# Nanobody design against a recombinase-like domain-containing protein

The target was a recombinase-like domain-containing protein from Alphaproteobacteria, possibly a single domain of it.

Target sequence: MKKPFIPYNETHQTRCREPDPYENLIGDALEAAFARGATTLGGILPVLVERDIPAPDGGAWSEASLAAELARLAA

Starting nanobody (VHH): QVQLQESGGGLVQAGDSLRLSCAASGRTSSIYAMGWFRQAPGKEREFVAASHIRNLYADSVKGRFTISRNNAKNTVYLQMNSLKPEDTAVYYCVAFEFIADLERGIAKMTMYWGQGTQVTVSS

Co-folded model of the target and the binder:
Amino acid sequence: MKKPFIPYNETHQTRCREPDPYENLIGDALEAAFARGATTLGGILPVLVERDIPAPDGGAWSEASLAAELARLAA
Amino acid sequence: QVQLQESGGGLVQAGDSLRLSCAASGRTSSIYAMGWFRQAPGKEREFVAASHIRNLYADSVKGRFTISRNNAKNTVYLQMNSLKPEDTAVYYCVAFEFIADLERGIAKMTMYWGQGTQVTVSS
């Protein structure tokens, strides 16, 4: 039985970043924020922090980096 | 600047299905997500579903409602199955516009709302 093709960029990393797990964490946080009525950047950001979801660079979120990441992931 | 046009509401019986549509027009280049909220009489507006990185749903509609998008038409759909009287509400389409300029530290998220379409589910 052939292994399925997995489109990793193996030539660049010893660490593998699965887009689905991070994207799902963001999605879960958005669902939680919307469920409690938080529909602003200022309302969504604390939910990401509560869930220990790092910004893409591994650091802390700002409203600007959150705005940029949400736009990027929608593209 | 962004206009949202909803359609598909109506009066149905419990157990029936309805499909809502919402088309976005105008300056849509910065729209990153579209979705639905609803408001029943005497209640606060509540989240229903959104299409973004993945489809997002309120717990009360998971398994019954399905959101989908047609990107070529800038249109989002809400397929509502197994409708209950509790689903009676005005359903609002929303679009999320995102403006970010990391060099200048600018971040803005704007929600555009449609006028709403009535869904009435009788027992």
């Amino acid at each position: 039985m052939k292994k399925p093709f997995i489109p990793y960029n193996e030539t660049h990393q010893t660490r593998c970043r699965e887009p689905d797990p991070y994207e799902n964490l963001i999605g879960d946080a958005l669902e939680a924020a919307f469920a409690r009525g938080a529909t602003t950047l200022g309302g969504i950001l604390p939910v990401l922090v509560e869930r220990d979801i790092p910004a893409p660079d591994g650091g802390a979120w700002s409203e600007a980096s959150l705005a940029a990441e949400l736009a990027r992931l929608a593209a | 600047q962004v206009q949202l046009q909803e359609s598909g509401g109506g009066l149905v019986q419990a157990g029936d299905s309805l499909r809502l549509s919402c088309a976005a027009s105008g300056r849509t280049s910065s729209i990153y997500a579209m979705g639905w909220f609803r408001q029943a009489p005497g209640k606060e507006r509540e989240f229903v579903a959104a299409s973004h990185i993945r489809n997002l749903y309120a717990d009360s509609v998971k398994g019954r409602f399905t959101i989908s998008r047609n990107n070529a038409k800038n249109t989002v759909y809400l397929q509502m199955n197994s409708l209950k009287p509790e689903d009676t509400a005005v359903y609002y389409c929303v679009a999320f516009e995102f403006i970010a300029d990391l060099e200048r530290g600018i971040a803005k998220m704007t929600m555009y709302w449609g006028q709403g379409t009535q869904v009435t589910v009788s027992s």

The site was mostly helical. With each chain numbered sequentially rather than by an antibody scheme, the target offered acidic residues (Glu23, Asp28, Glu31) beside hydrophobic Leu30 and Phe34, a loop at Thr39 and Thr40, and an alanine-rich stretch from Ala64 to Ala74. The nanobody's CDR2 lay along the acidic helix, CDR3 spanned the loop and the alanine-rich stretch, and CDR1 met the end of that stretch.

All structures and changes in binding were computed, not measured. Each variant carried mutations in the nanobody and was compared with the parent sequence, the best design up to that point.

## 1. Positions 56 and 105

Leu56 to Ser with Gly105 to Ala reduced predicted binding. Leu56 in CDR2 had rested against target Gly27, Leu30, Glu31 and Phe34, while Gly105 in CDR3 only grazed target Ala64. The variant could not be placed reliably. A small polar serine may have covered this patch poorly, though either mutation could have been responsible.

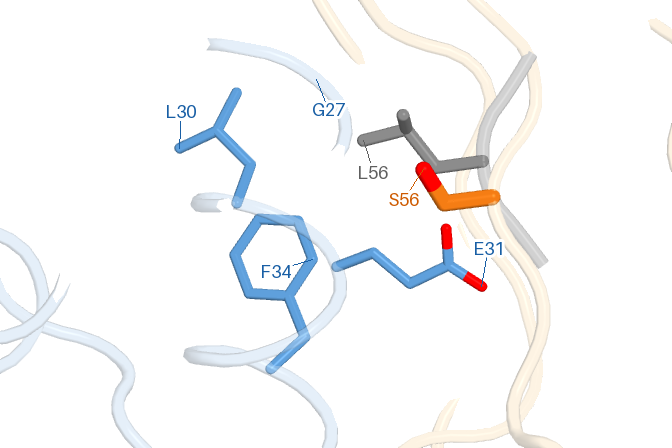
Leu56 to Ser near target Leu30, Glu31 and Phe34, with the old side chain gray, the new one orange and target residues blue. Throughout, dashed lines are the polar contacts of just the one model drawn; the text counts only contacts that most of the models share.

## 2. Positions 54 and 100

Predicted binding fell sharply with Arg54 to Tyr and Ala100 to Glu. Arg54 in CDR2 had formed salt bridges with target Asp28 and Glu31, and Ala100 in CDR3 had sat against target Ala67 and Ala68. No dependable pose emerged. Removing a complementary charge and pushing a carboxylate toward nonpolar surface were both plausible costs.

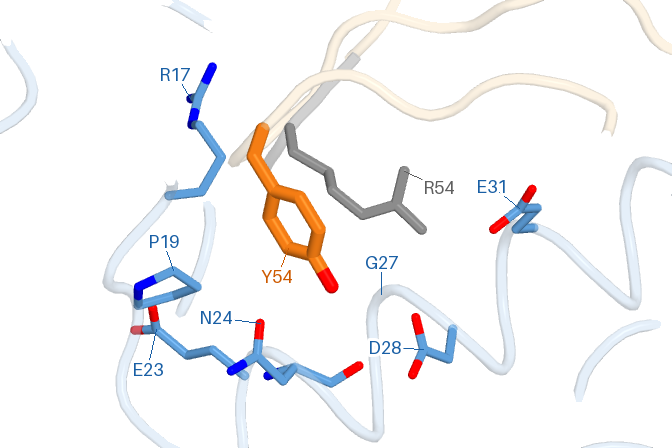
Arg54 to Tyr near target Asp28 and Glu31.

## 3. Positions 53 and 111

Ile53 to His and Met111 to Phe greatly reduced predicted binding. In the parent sequence, Ile53 in CDR2 touched target Glu23 and Leu73, and Met111 in CDR3 met target Thr39. Rigid rings may have fitted these spaces less well, but the variant's placement was too uncertain to tell.

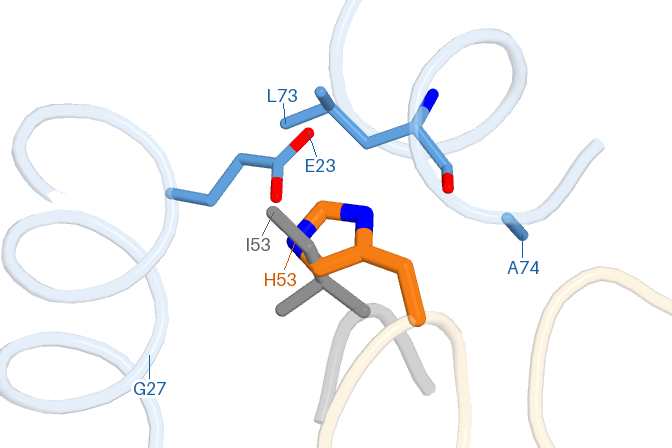
Ile53 to His, overlaid on the parent's pose, near target Glu23 and Leu73.

## 4. Positions 54 and 108

With Arg54 to His and Lys108 to Met, predicted binding was much reduced. Arg54 had paired with target Asp28 and Glu31, whereas Lys108 in CDR3 only brushed target Leu41. Histidine is shorter than arginine and mostly neutral, so lost salt bridges may have contributed, although there was no reliable structure to confirm it.

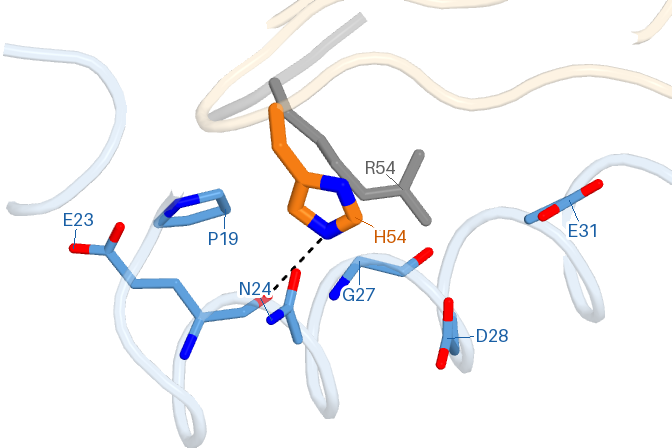
Arg54 to His near target Asn24, Asp28 and Glu31.

## 5. Positions 57 and 96

Tyr57 to Trp with Phe96 to Met brought a large reduction in predicted binding. The backbone of Tyr57 in CDR2 had hydrogen-bonded to target Glu31, and Phe96 in CDR3 had leaned on target Phe34. The new binding mode was unresolved. A bulkier tryptophan might have shifted that backbone, but the two effects could not be separated.

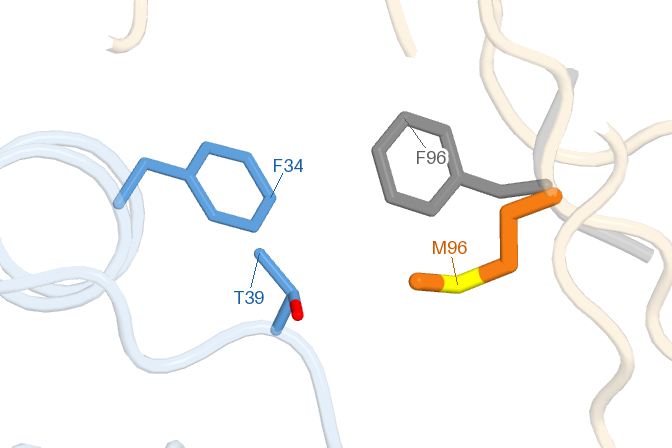
Phe96 to Met, overlaid on the parent's pose, near target Phe34 and Thr39.

## 6. Positions 56 and 109

Leu56 to Phe and Met109 to Gln reduced predicted binding. Phe56 kept target Leu30, Glu31 and Phe34 but lost Gly27. In CDR3, Gln109 hydrogen-bonded to the backbone of target Thr39 and Leu41, giving up methionine's contact with target Ile44. Binder Tyr57 also lost its bond to target Glu31, and binder Phe96 left target Phe34. The new hydrogen bonds apparently did not repay these losses.

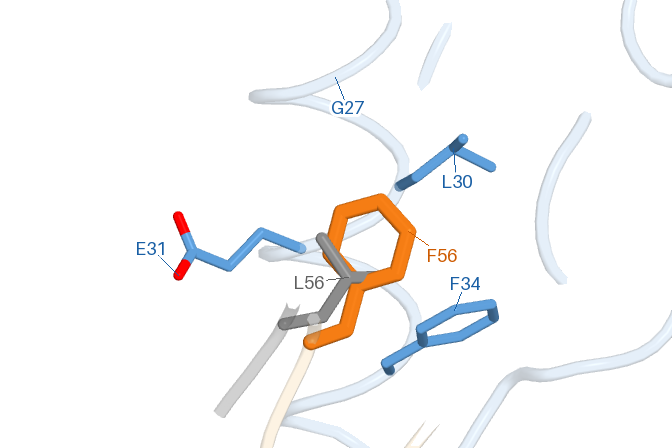
Leu56 to Phe near target Gly27, Leu30, Glu31 and Phe34.

## 7. Positions 96 and 108

Phe96 to Met with Lys108 to Ala improved predicted binding, and both were carried forward. Met96 kept the contact with target Phe34, Ala108 lightly touched target Leu41 and Ala67, and binder His52 gained target Leu30. Flexible methionine may have fitted better, or trimming a lysine may have eased the approach. In hindsight, Tyr57 to Trp became the likelier cause of the loss in variant 5.

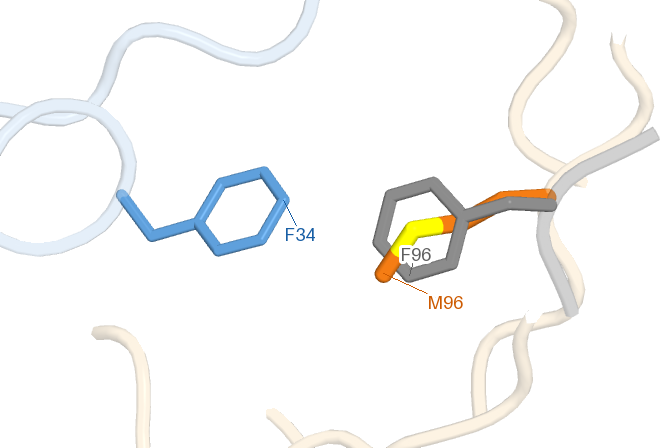
Phe96 to Met beside target Phe34.

## 8. Positions 32 and 107

Tyr32 to Asp and Ala107 to Ser greatly improved predicted binding, and both joined the parent sequence. Asp32 in CDR1 met target Ala71 and Ala74, as tyrosine had. Ser107 in CDR3 kept target Ala64 but lost Glu63. Binder Phe98 gained target Ala67, while binder His52 lost target Leu30. Small polar groups may suit these positions, but the contacts did not explain so large a gain.

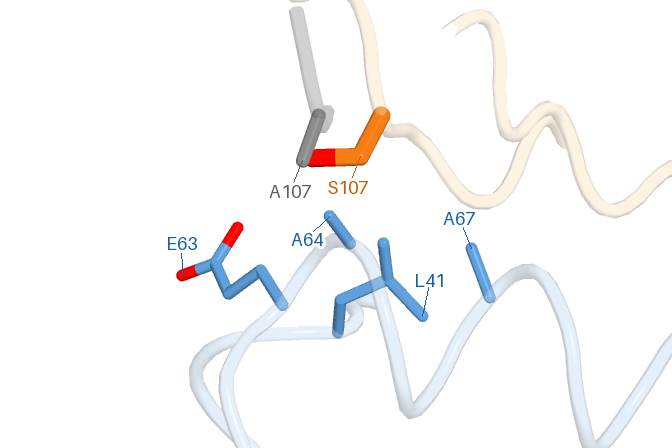
Ala107 to Ser near target Glu63 and Ala64.

## 9. Positions 56 and 98

After Leu56 to Trp and Phe98 to Gln, predicted binding was sharply reduced. Leu56 had lain over target Gly27, Leu30, Glu31 and Phe34, and Phe98 in CDR3 had covered target Ala67, Leu70 and Ala71. No trustworthy complex was obtained. Tryptophan may have crowded the first patch, while polar glutamine probably matched the second poorly.

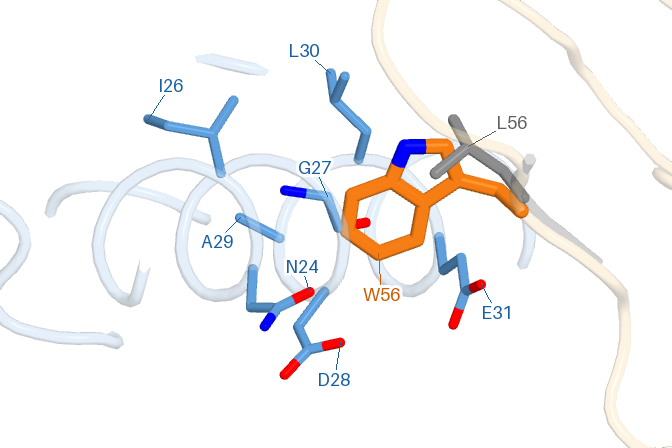
Leu56 to Trp, overlaid on the parent's pose, near target Gly27, Leu30 and Glu31.

## 10. Positions 32 and 52

Asp32 to Ser with His52 to Ser reduced predicted binding. Ser32 scarcely reached target Ala71 and Ala74. His52 in CDR2 had hydrogen-bonded to the backbone of target Leu70 and pressed against Leu70 and Ala74, whereas Ser52 only skimmed target Leu30 and Ala74. Shortening both side chains seemingly loosened this region, although binder Ile53 gained target Ile26.

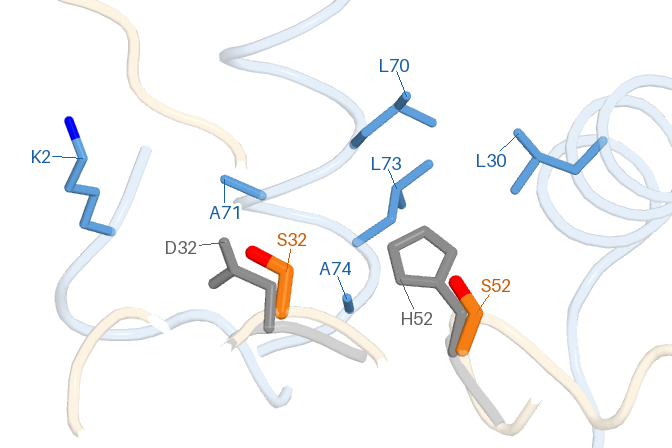
His52 to Ser and Asp32 to Ser near target Leu70, Ala71 and Ala74.

## 11. Positions 53 and 54

Ile53 to Lys and Arg54 to Asn strongly reduced predicted binding. Ile53 had contacted target Glu23 and Leu73. In this parent sequence, Arg54 hydrogen-bonded to target Asn24 besides bridging target Asp28 and Glu31. The variant had no well-defined pose, but moving the positive charge one position along apparently could not replace that combination of packing and charge pairing.

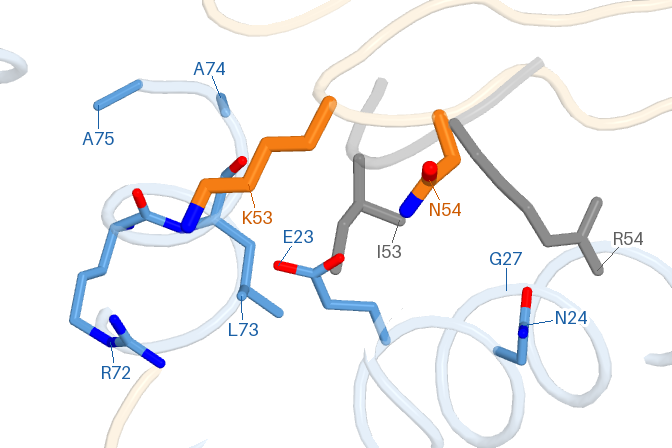
Arg54 to Asn and Ile53 to Lys, overlaid on the parent's pose, near target Glu23, Asn24 and Leu73.

## 12. Positions 32 and 107

Asp32 to Glu with Ser107 to Arg left predicted binding greatly reduced. Glu32 retained target Ala71 and Ala74. Arg107 kept target Ala64, added a hydrogen bond to its backbone and reached target Ala67, which binder Ala100 no longer contacted. The long arginine may have disturbed CDR3, but the contacts alone did not account for the size of the loss.

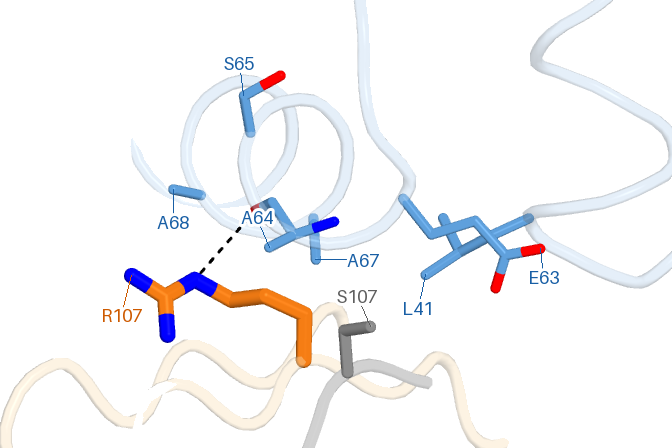
Ser107 to Arg near target Ala64 and Ala67.

## 13. Positions 53 and 54

Ile53 to Phe and Arg54 to His left predicted binding essentially unchanged, and neither was kept. Phe53 retained target Glu23 and Leu73 and added Ile26, Gly27 and Leu30. His54 lay against target Glu23 and Asn24, without arginine's salt bridges. Since histidine here had accompanied a large loss in variant 4, the broader packing of Phe53 may have compensated.

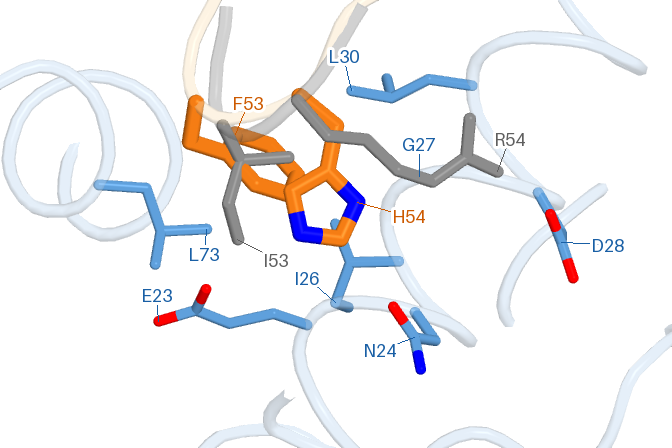
Ile53 to Phe and Arg54 to His near target Glu23, Asn24, Ile26 and Leu30.

## 14. Positions 56 and 108

Leu56 to Asp with Ala108 to Val caused a steep reduction in predicted binding. Asp56 lost target Gly27, Leu30 and Phe34 and put a negative charge beside target Glu31. Binder Arg54 lost its salt bridge to that glutamate, despite gaining other contacts. Val108 remained peripheral, near target Leu41, so repulsion and lost packing at position 56 were the likelier causes.

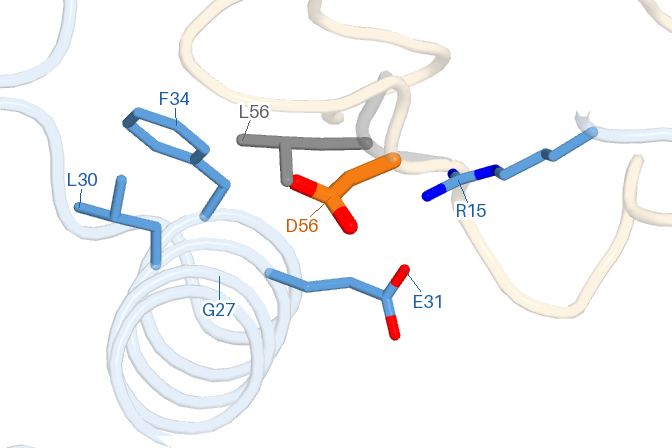
Leu56 to Asp near target Leu30, Glu31 and Phe34.

## 15. Positions 96 and 107

Met96 to Tyr and Ser107 to Ile greatly reduced predicted binding. Met96 had touched target Phe34, and Ser107 target Ala64. Both replacements added bulk, which may have kept CDR3 from settling against the target, though the variant's own contacts could not be established.

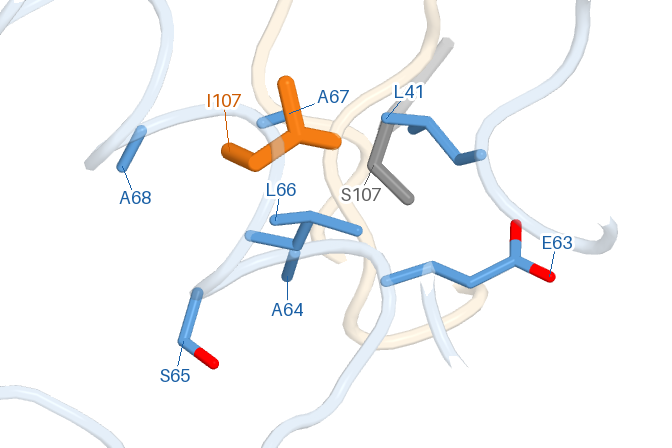
Ser107 to Ile, overlaid on the parent's pose, near target Glu63, Ala64 and Ala67.

## 16. Positions 97 and 98

With Glu97 to Leu and Phe98 to Tyr, predicted binding was about the same, and the parent sequence stood. Position 97 in CDR3 made no consistent contact in either form. Tyr98 kept target Ala67, Leu70 and Ala71 and added Leu41, suggesting that either ring could serve. Elsewhere gains and losses may have balanced: binder His52, for example, gained target Leu30 but lost its hydrogen bond.

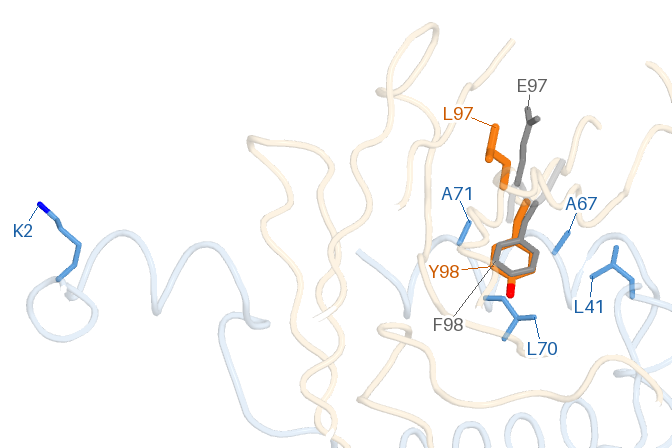
Phe98 to Tyr and Glu97 to Leu, with target Leu41, Ala67, Leu70 and Ala71.

## 17. Positions 32 and 52

Asp32 to Phe with His52 to Phe reduced predicted binding. Phe32 still met target Ala71 and Ala74. Phe52 kept target Leu70 and Ala74 and added Leu30, but could not form histidine's hydrogen bond. The cost may have come from burying an unpartnered backbone group, or from returning an aromatic ring to position 32.

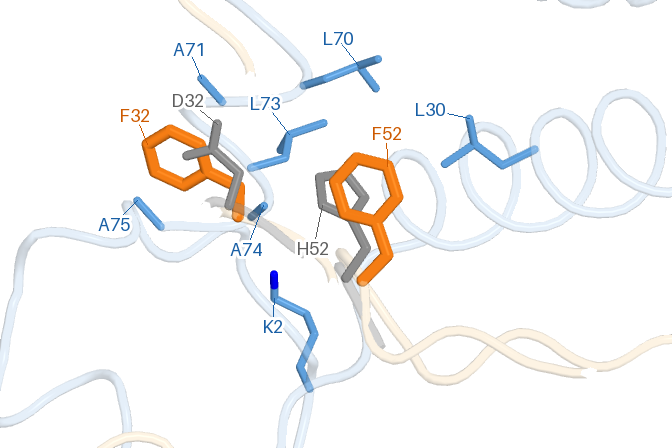
His52 to Phe and Asp32 to Phe near target Leu30, Leu70, Ala71 and Ala74.

## 18. Positions 52 and 99

His52 to Ala and Ile99 to Val made no appreciable difference to predicted binding and were not retained. Ala52 gave up the contacts with target Leu70 and Ala74, while Val99 in CDR3, like isoleucine, hardly reached target Ala67. Binder Ile53 gained target Ile26, and binder Phe98 lost target Ala67. Histidine thus appeared dispensable, which cast more suspicion on position 32 in variants 10 and 17.

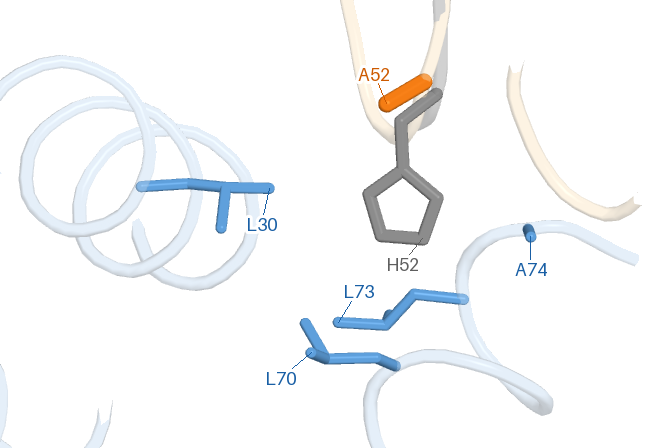
His52 to Ala near target Leu70 and Ala74.

## 19. Positions 31 and 108

Ile31 to Val with Ala108 to Leu left predicted binding effectively unchanged, so the parent sequence was kept. Neither residue at position 31 in CDR1 engaged the target consistently, and Leu108, like alanine, only grazed target Leu41 and Ala67. Both side chains probably lay outside the main interface.

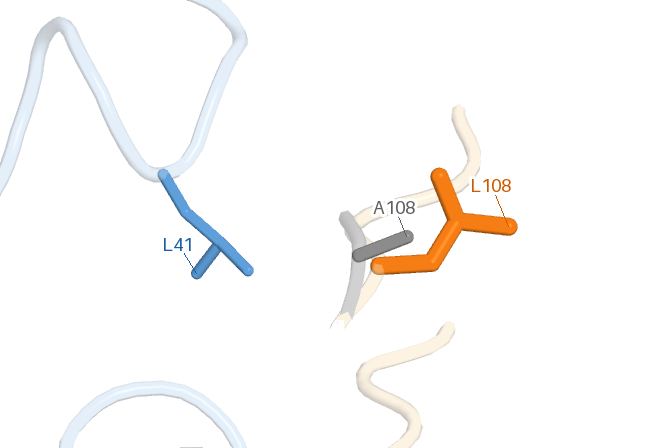
Ala108 to Leu near target Leu41.

## The resulting design

Variant 8 was the best overall, with predicted binding greatly improved over the start and a confidently modelled interface. It carried Tyr32 to Asp, Phe96 to Met, Ala107 to Ser and Lys108 to Ala.

Final sequence: QVQLQESGGGLVQAGDSLRLSCAASGRTSSIDAMGWFRQAPGKEREFVAASHIRNLYADSVKGRFTISRNNAKNTVYLQMNSLKPEDTAVYYCVAMEFIADLERGISAMTMYWGQGTQVTVSS

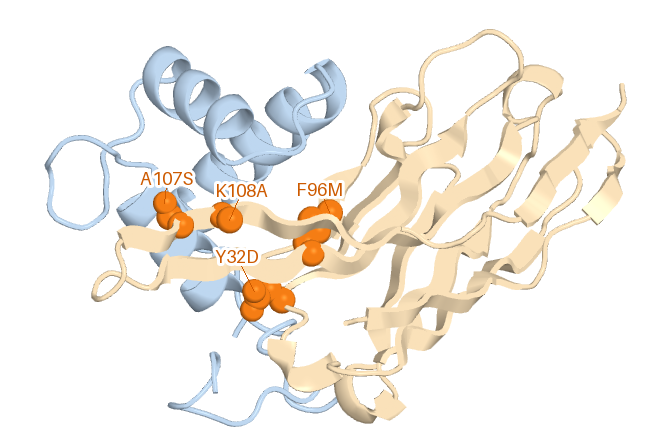
The final complex, with the target pale blue, the nanobody pale orange and side chains that differ from the start as orange spheres.

## What the predictions favored

Because mutations came in pairs, preferences at single positions remained inferences.

Along the acidic helix, the predictions favored a medium-sized hydrophobic residue, binder Leu56, over target Leu30 and Phe34, and positive binder Arg54 facing target Asp28 and Glu31. Losing that arginine was tolerated only alongside binder Phe53, and position 53 appeared to need a hydrophobic side chain. The backbone of binder Tyr57 and the charge of framework Lys62 also engaged target Glu31.

In CDR3, they favored an aromatic ring at 98 over target Ala67, Leu70 and Ala71, alanine at 100, and flexible methionines at 96, 109 and 111 against target Phe34 and the Thr39 to Ile44 region. Aspartate at binder position 32 with serine at 107 gave the largest predicted gain. Binder positions 31, 97, 99 and 108 made little contact and tolerated some change, and 52 accepted alanine.

The predictions disfavored acidic, small polar or aromatic residues at binder position 56, polar or charged replacements at 53, 98, 100 and 109, tryptophan at 57, and bulk at 107. Extra hydrogen bonds did not rescue variants that gave up existing nonpolar packing.